# Varying a Minibinder Against a Response Regulator Receiver Domain

The starting design was a helical minibinder of 67 residues, modelled with its second helix lying against a response regulator receiver domain-containing protein from Actinomycetes.

Target sequence: MCGVIRVLVVDDEPDVRDLIVRWLRRDGHDVLASGSGAGALAAVEQHGMPDVALLDVAMPGMDGITLLTELRRRDPGLAAMFVTALWTPADMNRIRETGADHLAKPFTVTVLGHAVRRLAPGAGQ

Starting binder sequence: NPFEEAVRRAMIGLTREEQKEYLFQVLVMLKKKLRELENSGDFSKDNKEMIEITKSQIKITKFLLSQ

Co-folded model of the target and the binder:
């Protein structure tokens, strides 16, 4: 119904990824998920760009910050949020440079749902 | 215990199903943190203390899941 958006979820931990997907689909969102940065790029090539991206930072191979850079080559205004347990000053600086928001793990279904709706196109009116 | 108190506070207002989902997320994160600490090659006293704290937090999280 109202508020349905397409969300890309990228997290290398399958249990957390599946939980996030389940929560977002429960809210009626269309969810595309991947366990890696490379897989996410391939999924976007096949299925198109999302409205919102939720990206883990610390992933083997391509990290979430590099992934956002690649996604923004396709859509420079892509709304994204990092969902991560990493909060070192270096990680914070890297995230800050992207301009994307972040959400600390662990988080509740309520916090996740509000954050996604806040990022959705048209959420700001 | 500050960790247990923080976790219980975060779950205020959640249904039991939502609490289980949150606790499962916490458990996954703590297990990942423990693996990283154990595999770091850091044998300092500080790292060893963090390992024991993380193990304690895992026990607490499993206890909260069992309720």
């Amino acid at each position: 119904m109202c508020g349905v958006i397409r969300v890309l979820v990228v997290d290398d931990e399958p249990d957390v990824r599946d939980l996030i997907v389940r929560w977002l689909r429960r809210d009626g969102h269309d969810v595309l998920a991947s366990g890696s940065g490379a897989g996410a790029l391939a999924a976007v090539e096949q299925h198109g760009m999302p409205d919102v991206a939720l990206l883990d930072v610390a992933m083997p191979g391509m990290d979430g910050i590099t992934l956002l850079t690649e996604l923004r080559r396709r859509d420079p205004g892509l709304a994204a949020m990092f969902v991560t347990a990493l909060w070192t000053p270096a990680d914070m600086n890297r995230i800050r440079e992207t301009g994307a928001d972040h959400l600390a793990k662990p988080f509740t279904v309520t916090v996740l749902g509000h954050a996604v709706r806040r990022l959705a196109p048209g959420a700001g009116q | 215990n500050p960790f247990e108190e923080a976790v219980r506070r975060a779950m205020i207002g959640l249904t039991r199903e939502e609490q289980k989902e949150y606790l499962f997320q916490v458990l996954v994160m703590l297990k990942k943190k423990l693996r990283e600490l154990e595999n770091s090659g850091d044998f300092s006293k500080d790292n060893k203390e963090m390992i024991e704290i993380t193990k304690s937090q895992i026990k607490i999280t499993k206890f909260l899941l069992s309720q």

Binder Glu21 lay against target Leu19 and Trp23, hydrogen bonding to the tryptophan and forming salt bridges with target Arg22 and Arg26. Binder Phe24 and Val28 met target Asp15 and Glu13, respectively. Binder Leu14, Glu18, Tyr22, Gln25, Val26 and Met29 lined the target segment from Lys105 to Val109, most of which is loop.

All structures and changes in binding described here were predicted, and none was measured. Each variant carried changes to the best binder so far, called the template, and was compared with it.

## 1. p.Leu14Ser, p.Glu18Arg and p.Val28Tyr

These changes were predicted to be deleterious. In the template, the three positions touched target Thr108, Val109 and Glu13, respectively. The variant could not be placed reliably, so the effects of lost hydrophobic surface, reversed charge and added bulk could not be separated.

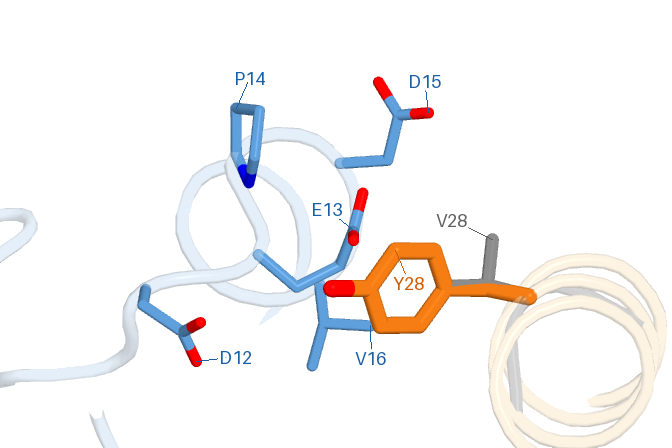
The p.Val28Tyr change is overlaid on the template's pose near target Glu13, Asp15 and Val16, with the old side chain gray, the new one orange and target residues blue. Dashes in these pictures mark polar contacts in a single prediction; the text counts only contacts that most of the models share.

## 2. p.Glu21Leu and p.Gln25Phe

This pair was predicted to be strongly beneficial. Binder Gln25 had touched target Pro106 and Phe107, hydrogen bonding to the latter's backbone. Phenylalanine gave up that bond but kept both neighbors and also reached target Val16, Leu19, Trp23 and Lys105. Its ring thus spanned a largely hydrophobic patch between helix and loop, a plausible source of the gain.

Binder Leu21 still rested on target Leu19 and Trp23, without glutamate's polar bonds. Meanwhile, binder Glu18 took up a salt bridge with target Arg26, and binder Val28 gained contact with target Asp15. The variant became the template.

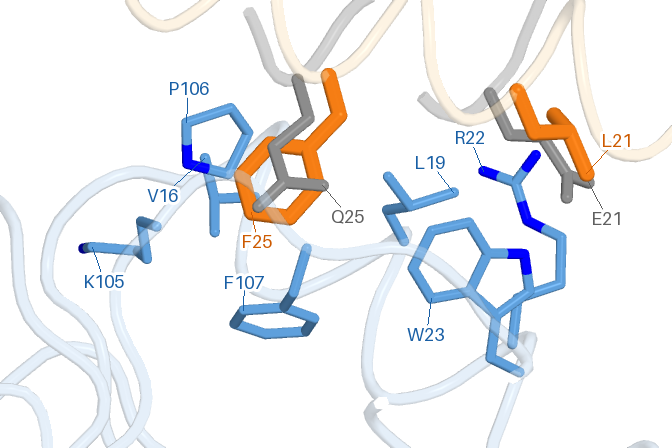
The p.Gln25Phe and p.Glu21Leu changes are shown among target Val16, Leu19, Trp23, Pro106 and Phe107.

## 3. p.Leu14Phe, p.Leu21Phe and p.Tyr22Arg

The combination was computed to be highly unfavorable, and no dependable pose emerged. Binder Tyr22 had covered target Pro106, Phe107 and Thr108, which may suit a ring better than a flexible cation. The new phenylalanines could also have crowded target Thr108, Leu19 or Trp23.

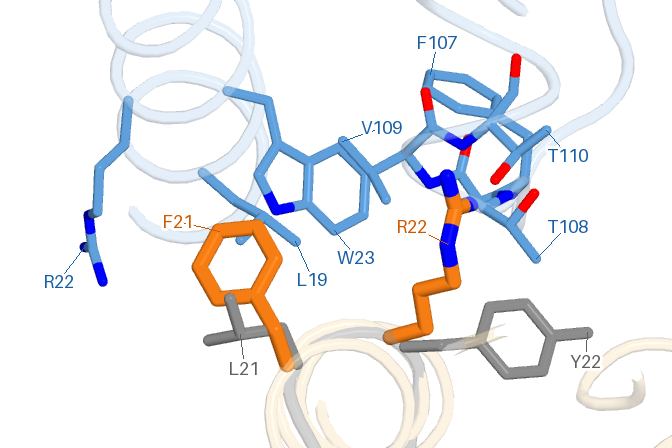
The p.Leu21Phe and p.Tyr22Arg changes are overlaid on the template's pose beside target Leu19, Trp23, Phe107 and Thr108.

## 4. p.Met29Leu and p.Phe43His

This variant was predicted to be harmful. Binder Met29 touched target Lys105 in this template, whereas leucine reached Pro106 as well, and binder Arg35 gained a salt bridge with target Glu13. Position 43, in a binder loop, made no lasting target contact with either side chain. The contacts did not explain the decline.

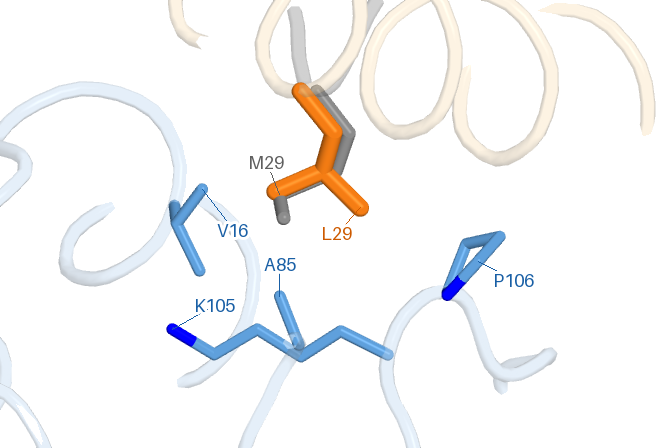
The p.Met29Leu change appears with target Val16, Ala85, Lys105 and Pro106.

## 5. p.Tyr22Phe, p.Phe25Tyr and p.Val26Leu

Together these were predicted to be strongly deleterious, and the binder's placement became uncertain. All three template residues had touched target Pro106. A hydroxyl added at binder position 25 may have been costly to bury, although removing one at 22 or enlarging 26 could also have mattered.

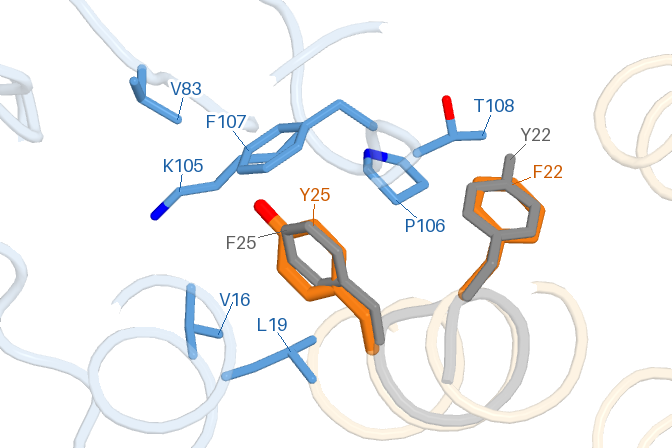
The p.Phe25Tyr and p.Tyr22Phe changes are drawn with target Val16, Leu19 and Lys105 through Thr108.

## 6. p.Tyr22Val, p.Phe25Trp and p.Val26Leu

This set was computed to be very unfavorable, again without a reliable pose. Valine removed the ring that had lain along the target loop, while tryptophan and leucine added bulk beside target Pro106. Redistributing volume in this way may have spoiled the fit of helix 2.

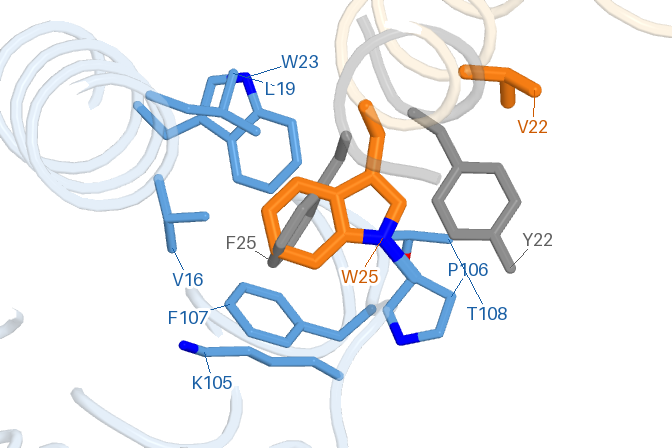
The p.Phe25Trp and p.Tyr22Val changes are shown near target Leu19, Trp23, Pro106 and Phe107.

## 7. p.Ala10Leu, p.Glu18Gln and p.Val28Ile

The prediction for these changes was markedly harmful. Binder Gln18 stayed against target Val109 but, being uncharged, lost the salt bridge to target Arg26. Binder Ile28 touched target Asp15 but no longer Glu13, and binder Phe24 lost its contact with Asp15. Position 10, in binder helix 1, only grazed target Thr108 before and after, so the losses along helix 2 seemed the likelier cause.

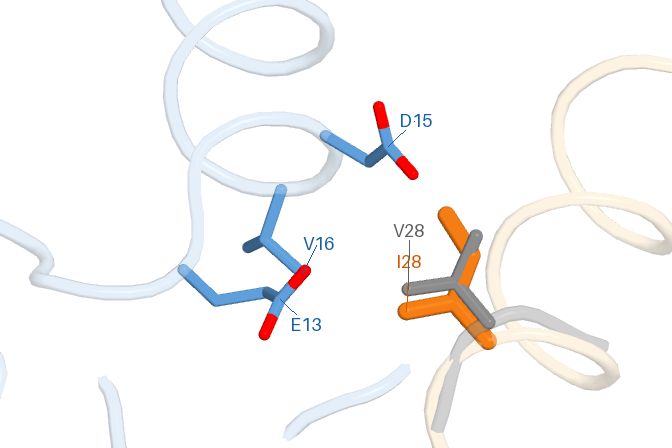
The p.Val28Ile change appears beside target Glu13, Asp15 and Val16.

## 8. p.Arg9Lys, p.Leu21Glu and p.Thr61Ser

This variant was computed to be highly favorable. Restored binder Glu21 kept the contacts with target Leu19 and Trp23, regained the hydrogen bond to Trp23, and replaced binder Glu18 as the partner of target Arg26. Glutamate suits such a border because its methylene groups can lie on nonpolar surface while its carboxylate meets polar groups.

Binder positions 9 and 61, in helices 1 and 3, had no persistent target contacts before or after. Glu21 therefore offered the simplest explanation, though it was not tested alone. All three changes joined Phe25 in the new template.

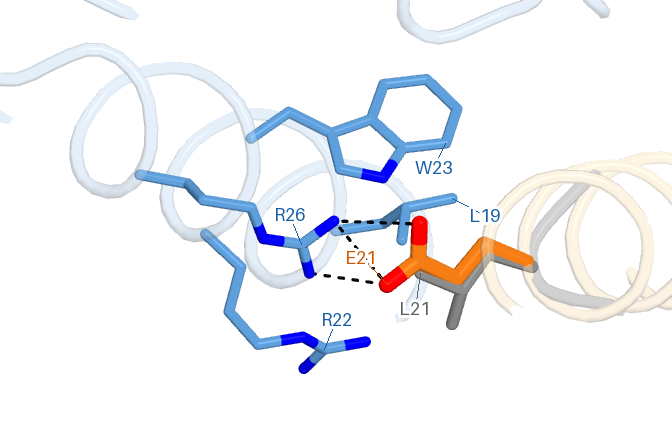
The p.Leu21Glu change is shown with target Leu19, Arg22, Trp23 and Arg26.

## 9. p.Glu18Met and p.Phe25Trp

The pair was predicted to be severely deleterious. Binder Trp25 retained all of phenylalanine's neighbors and added target Ile20, while binder Met18 still touched target Val109. However, binder Val28 lost target Asp15. The larger ring may have displaced the helix, or the missing charge at position 18 may have mattered. Reaching more target residues did not ensure better predicted binding.

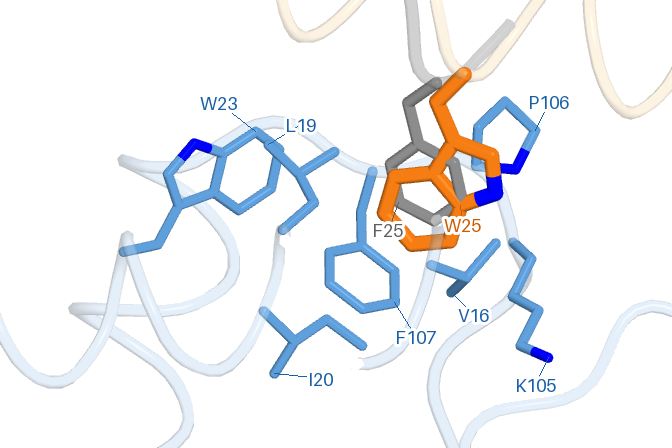
The p.Phe25Trp change is drawn among target Val16, Leu19, Ile20, Trp23 and Phe107.

## 10. p.Leu14Trp, p.Glu21Met and p.Met29Glu

These changes were predicted to be very harmful and left the pose unresolved. Methionine could not reproduce the carboxylate bonds of binder Glu21 to target Trp23 and Arg26. The variant also put a bulky ring where binder Leu14 had met target Thr108, and a charge where binder Met29 had rested on target Lys105 and Pro106.

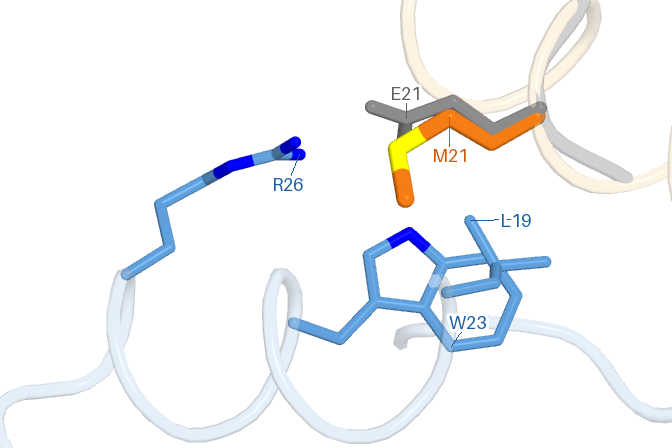
The p.Glu21Met change is overlaid on the template's pose near target Leu19, Trp23 and Arg26.

## 11. p.Ala10Tyr, p.Phe25Ile and p.Val28Tyr

The computed result was strongly unfavorable, with no trustworthy placement. Branched isoleucine probably could not span the target's hydrophobic patch as binder Phe25 had. The tyrosines also replaced small side chains near target Thr108 and near target Glu13 and Asp15, making crowding another possibility.

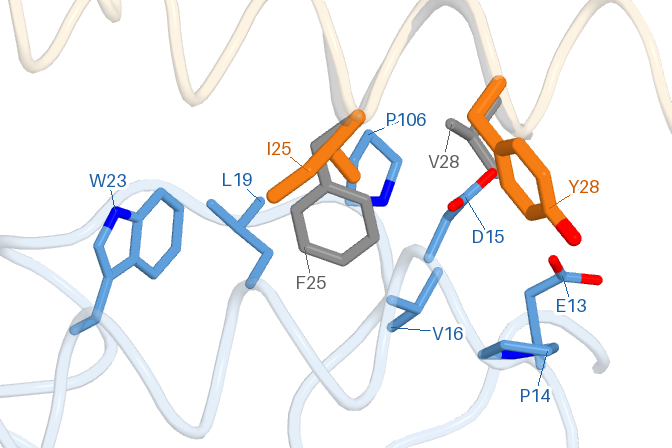
The p.Phe25Ile and p.Val28Tyr changes are overlaid on the template's pose beside target Glu13, Asp15, Val16 and Leu19.

## 12. p.Phe24Leu, p.Phe25Thr and p.Lys32Glu

This combination was predicted to be highly deleterious and gave no clear binding geometry. It removed adjacent binder rings from target Asp15 and the hydrophobic patch, which small, polar threonine would be expected to cover poorly. Binder Lys32 had only brushed target Glu13, but a glutamate there could have introduced repulsion.

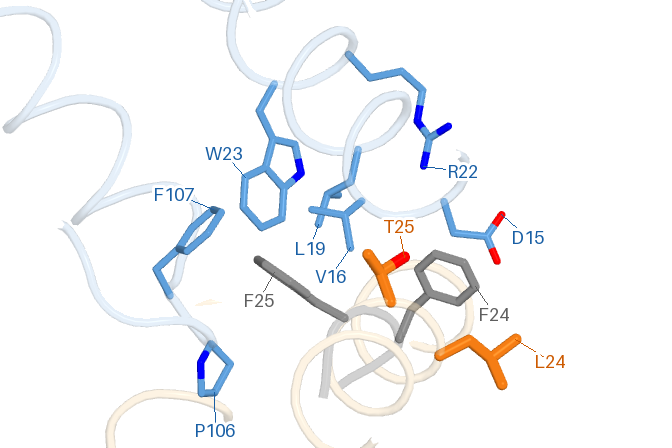
The p.Phe25Thr and p.Phe24Leu changes appear with target Asp15, Val16, Leu19 and Trp23.

## 13. p.Ala10Tyr, p.Glu21Tyr and p.Phe25Leu

The variant was computed to be far less favorable than the template, and its contacts could not be assigned. Leucine kept binder position 25 hydrophobic but lacked a flat ring. Any cost of that change was confounded with added bulk at position 10 and removal of the charge that paired binder Glu21 with target Arg26.

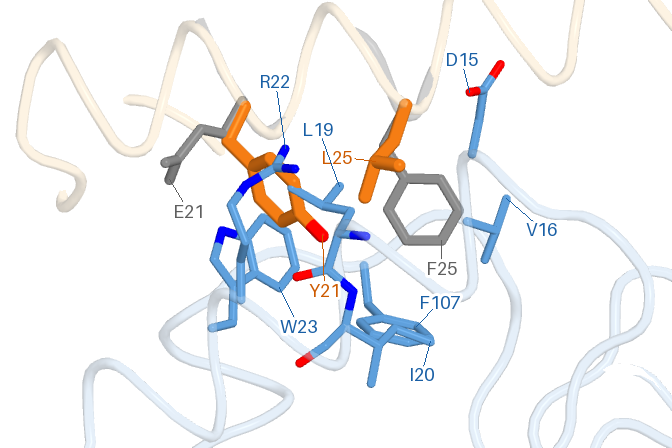
The p.Phe25Leu and p.Glu21Tyr changes are overlaid on the template's pose near target Val16, Leu19, Arg22 and Trp23.

## 14. p.Glu17Trp, p.Phe25Ile and p.Val26Tyr

A strongly harmful effect was predicted, and the binder found no convincing pose. Binder Glu17 had made only glancing contact with target Arg26, while binder Val26 had sat against target Pro106. Large aromatics at these flanking sites may have fitted poorly, compounding the loss of the central ring.

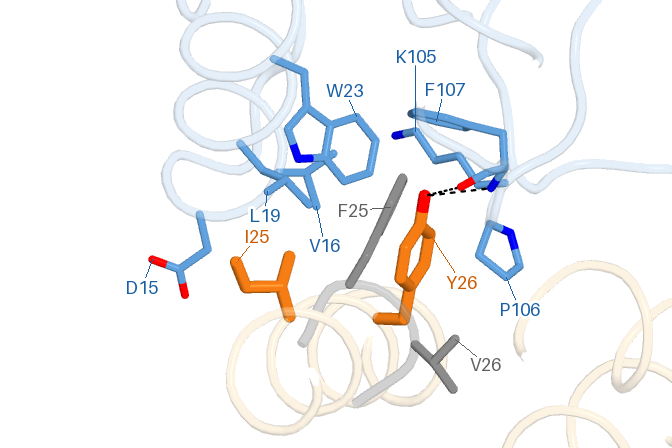
The p.Phe25Ile and p.Val26Tyr changes are drawn with target Leu19, Trp23, Lys105 and Pro106.

## 15. p.Glu18Val and p.Glu21Gln

These two changes were predicted to be markedly deleterious. Binder Val18 still touched target Val109, and binder Gln21 kept both the packing on target Leu19 and Trp23 and the hydrogen bond. The salt bridge to target Arg26 disappeared, as did the contact of binder Met29 with target Pro106. Each removed glutamate had paired with Arg26 in some template, suggesting that this arginine favored an acidic partner.

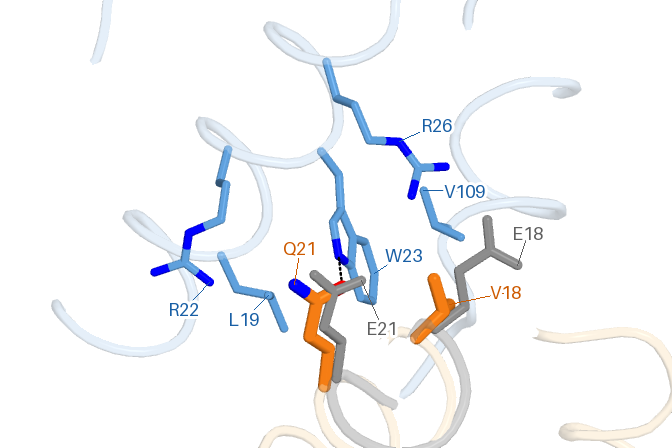
The p.Glu21Gln and p.Glu18Val changes are shown beside target Leu19, Trp23, Arg26 and Val109.

## 16. p.Glu18Pro, p.Tyr22Phe and p.Phe24Gln

This set was computed to be unfavorable. Binder Pro18 still met target Val109, and binder Phe22 preserved tyrosine's contacts with target Pro106, Phe107 and Thr108. Binder Gln24, however, did not sustain the contact with target Asp15. That loss, or proline's constraint on the helix backbone, may have contributed.

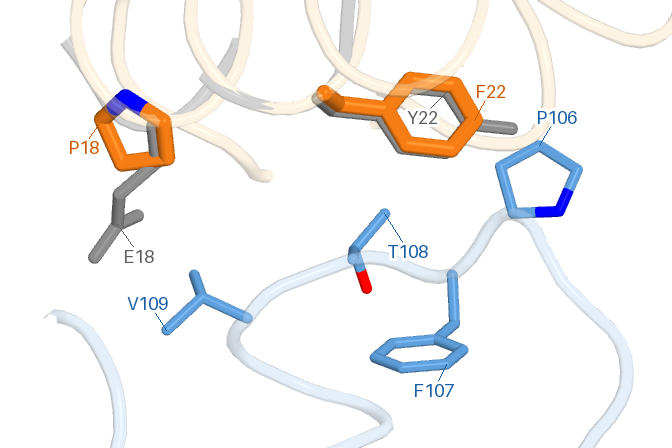
The p.Tyr22Phe and p.Glu18Pro changes appear along target Pro106 through Val109.

## The resulting design and the target's preferences

The best design was variant 8, predicted to bind far better than the starting design and modelled with a confident interface. Because position 21 had returned to glutamate, its net changes were p.Arg9Lys, p.Gln25Phe and p.Thr61Ser. Only Phe25 among these steadily touched the target, making it the likeliest source of the overall gain.

Final binder sequence: NPFEEAVRKAMIGLTREEQKEYLFFVLVMLKKKLRELENSGDFSKDNKEMIEITKSQIKISKFLLSQ

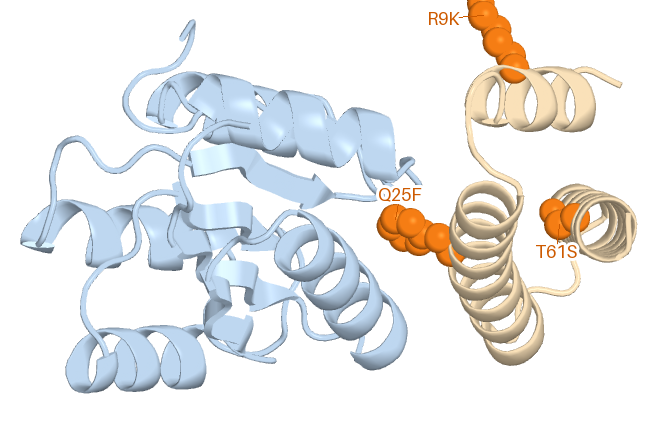
The final complex is shown with the target pale blue, the binder pale orange and side chains that differ from the start as orange spheres.

The predictions favored a binder helix with phenylalanine at position 25, bridging target Val16, Leu19 and Trp23 to the loop at Lys105 through Phe107. One turn away, they favored glutamate at 21, bonded to target Trp23 and Arg26. Around this pair, the best binder kept aromatic rings at 22 and 24, modest aliphatic side chains at 14, 26 and 28, methionine at 29 and glutamate at 18.

The predictions argued against leaving target Arg26 without an acidic partner, adding large aromatics around the edges, or replacing binder Phe25 with a larger, more polar or aliphatic residue. Since changes always came in groups, these cautions apply most firmly to the combinations tried.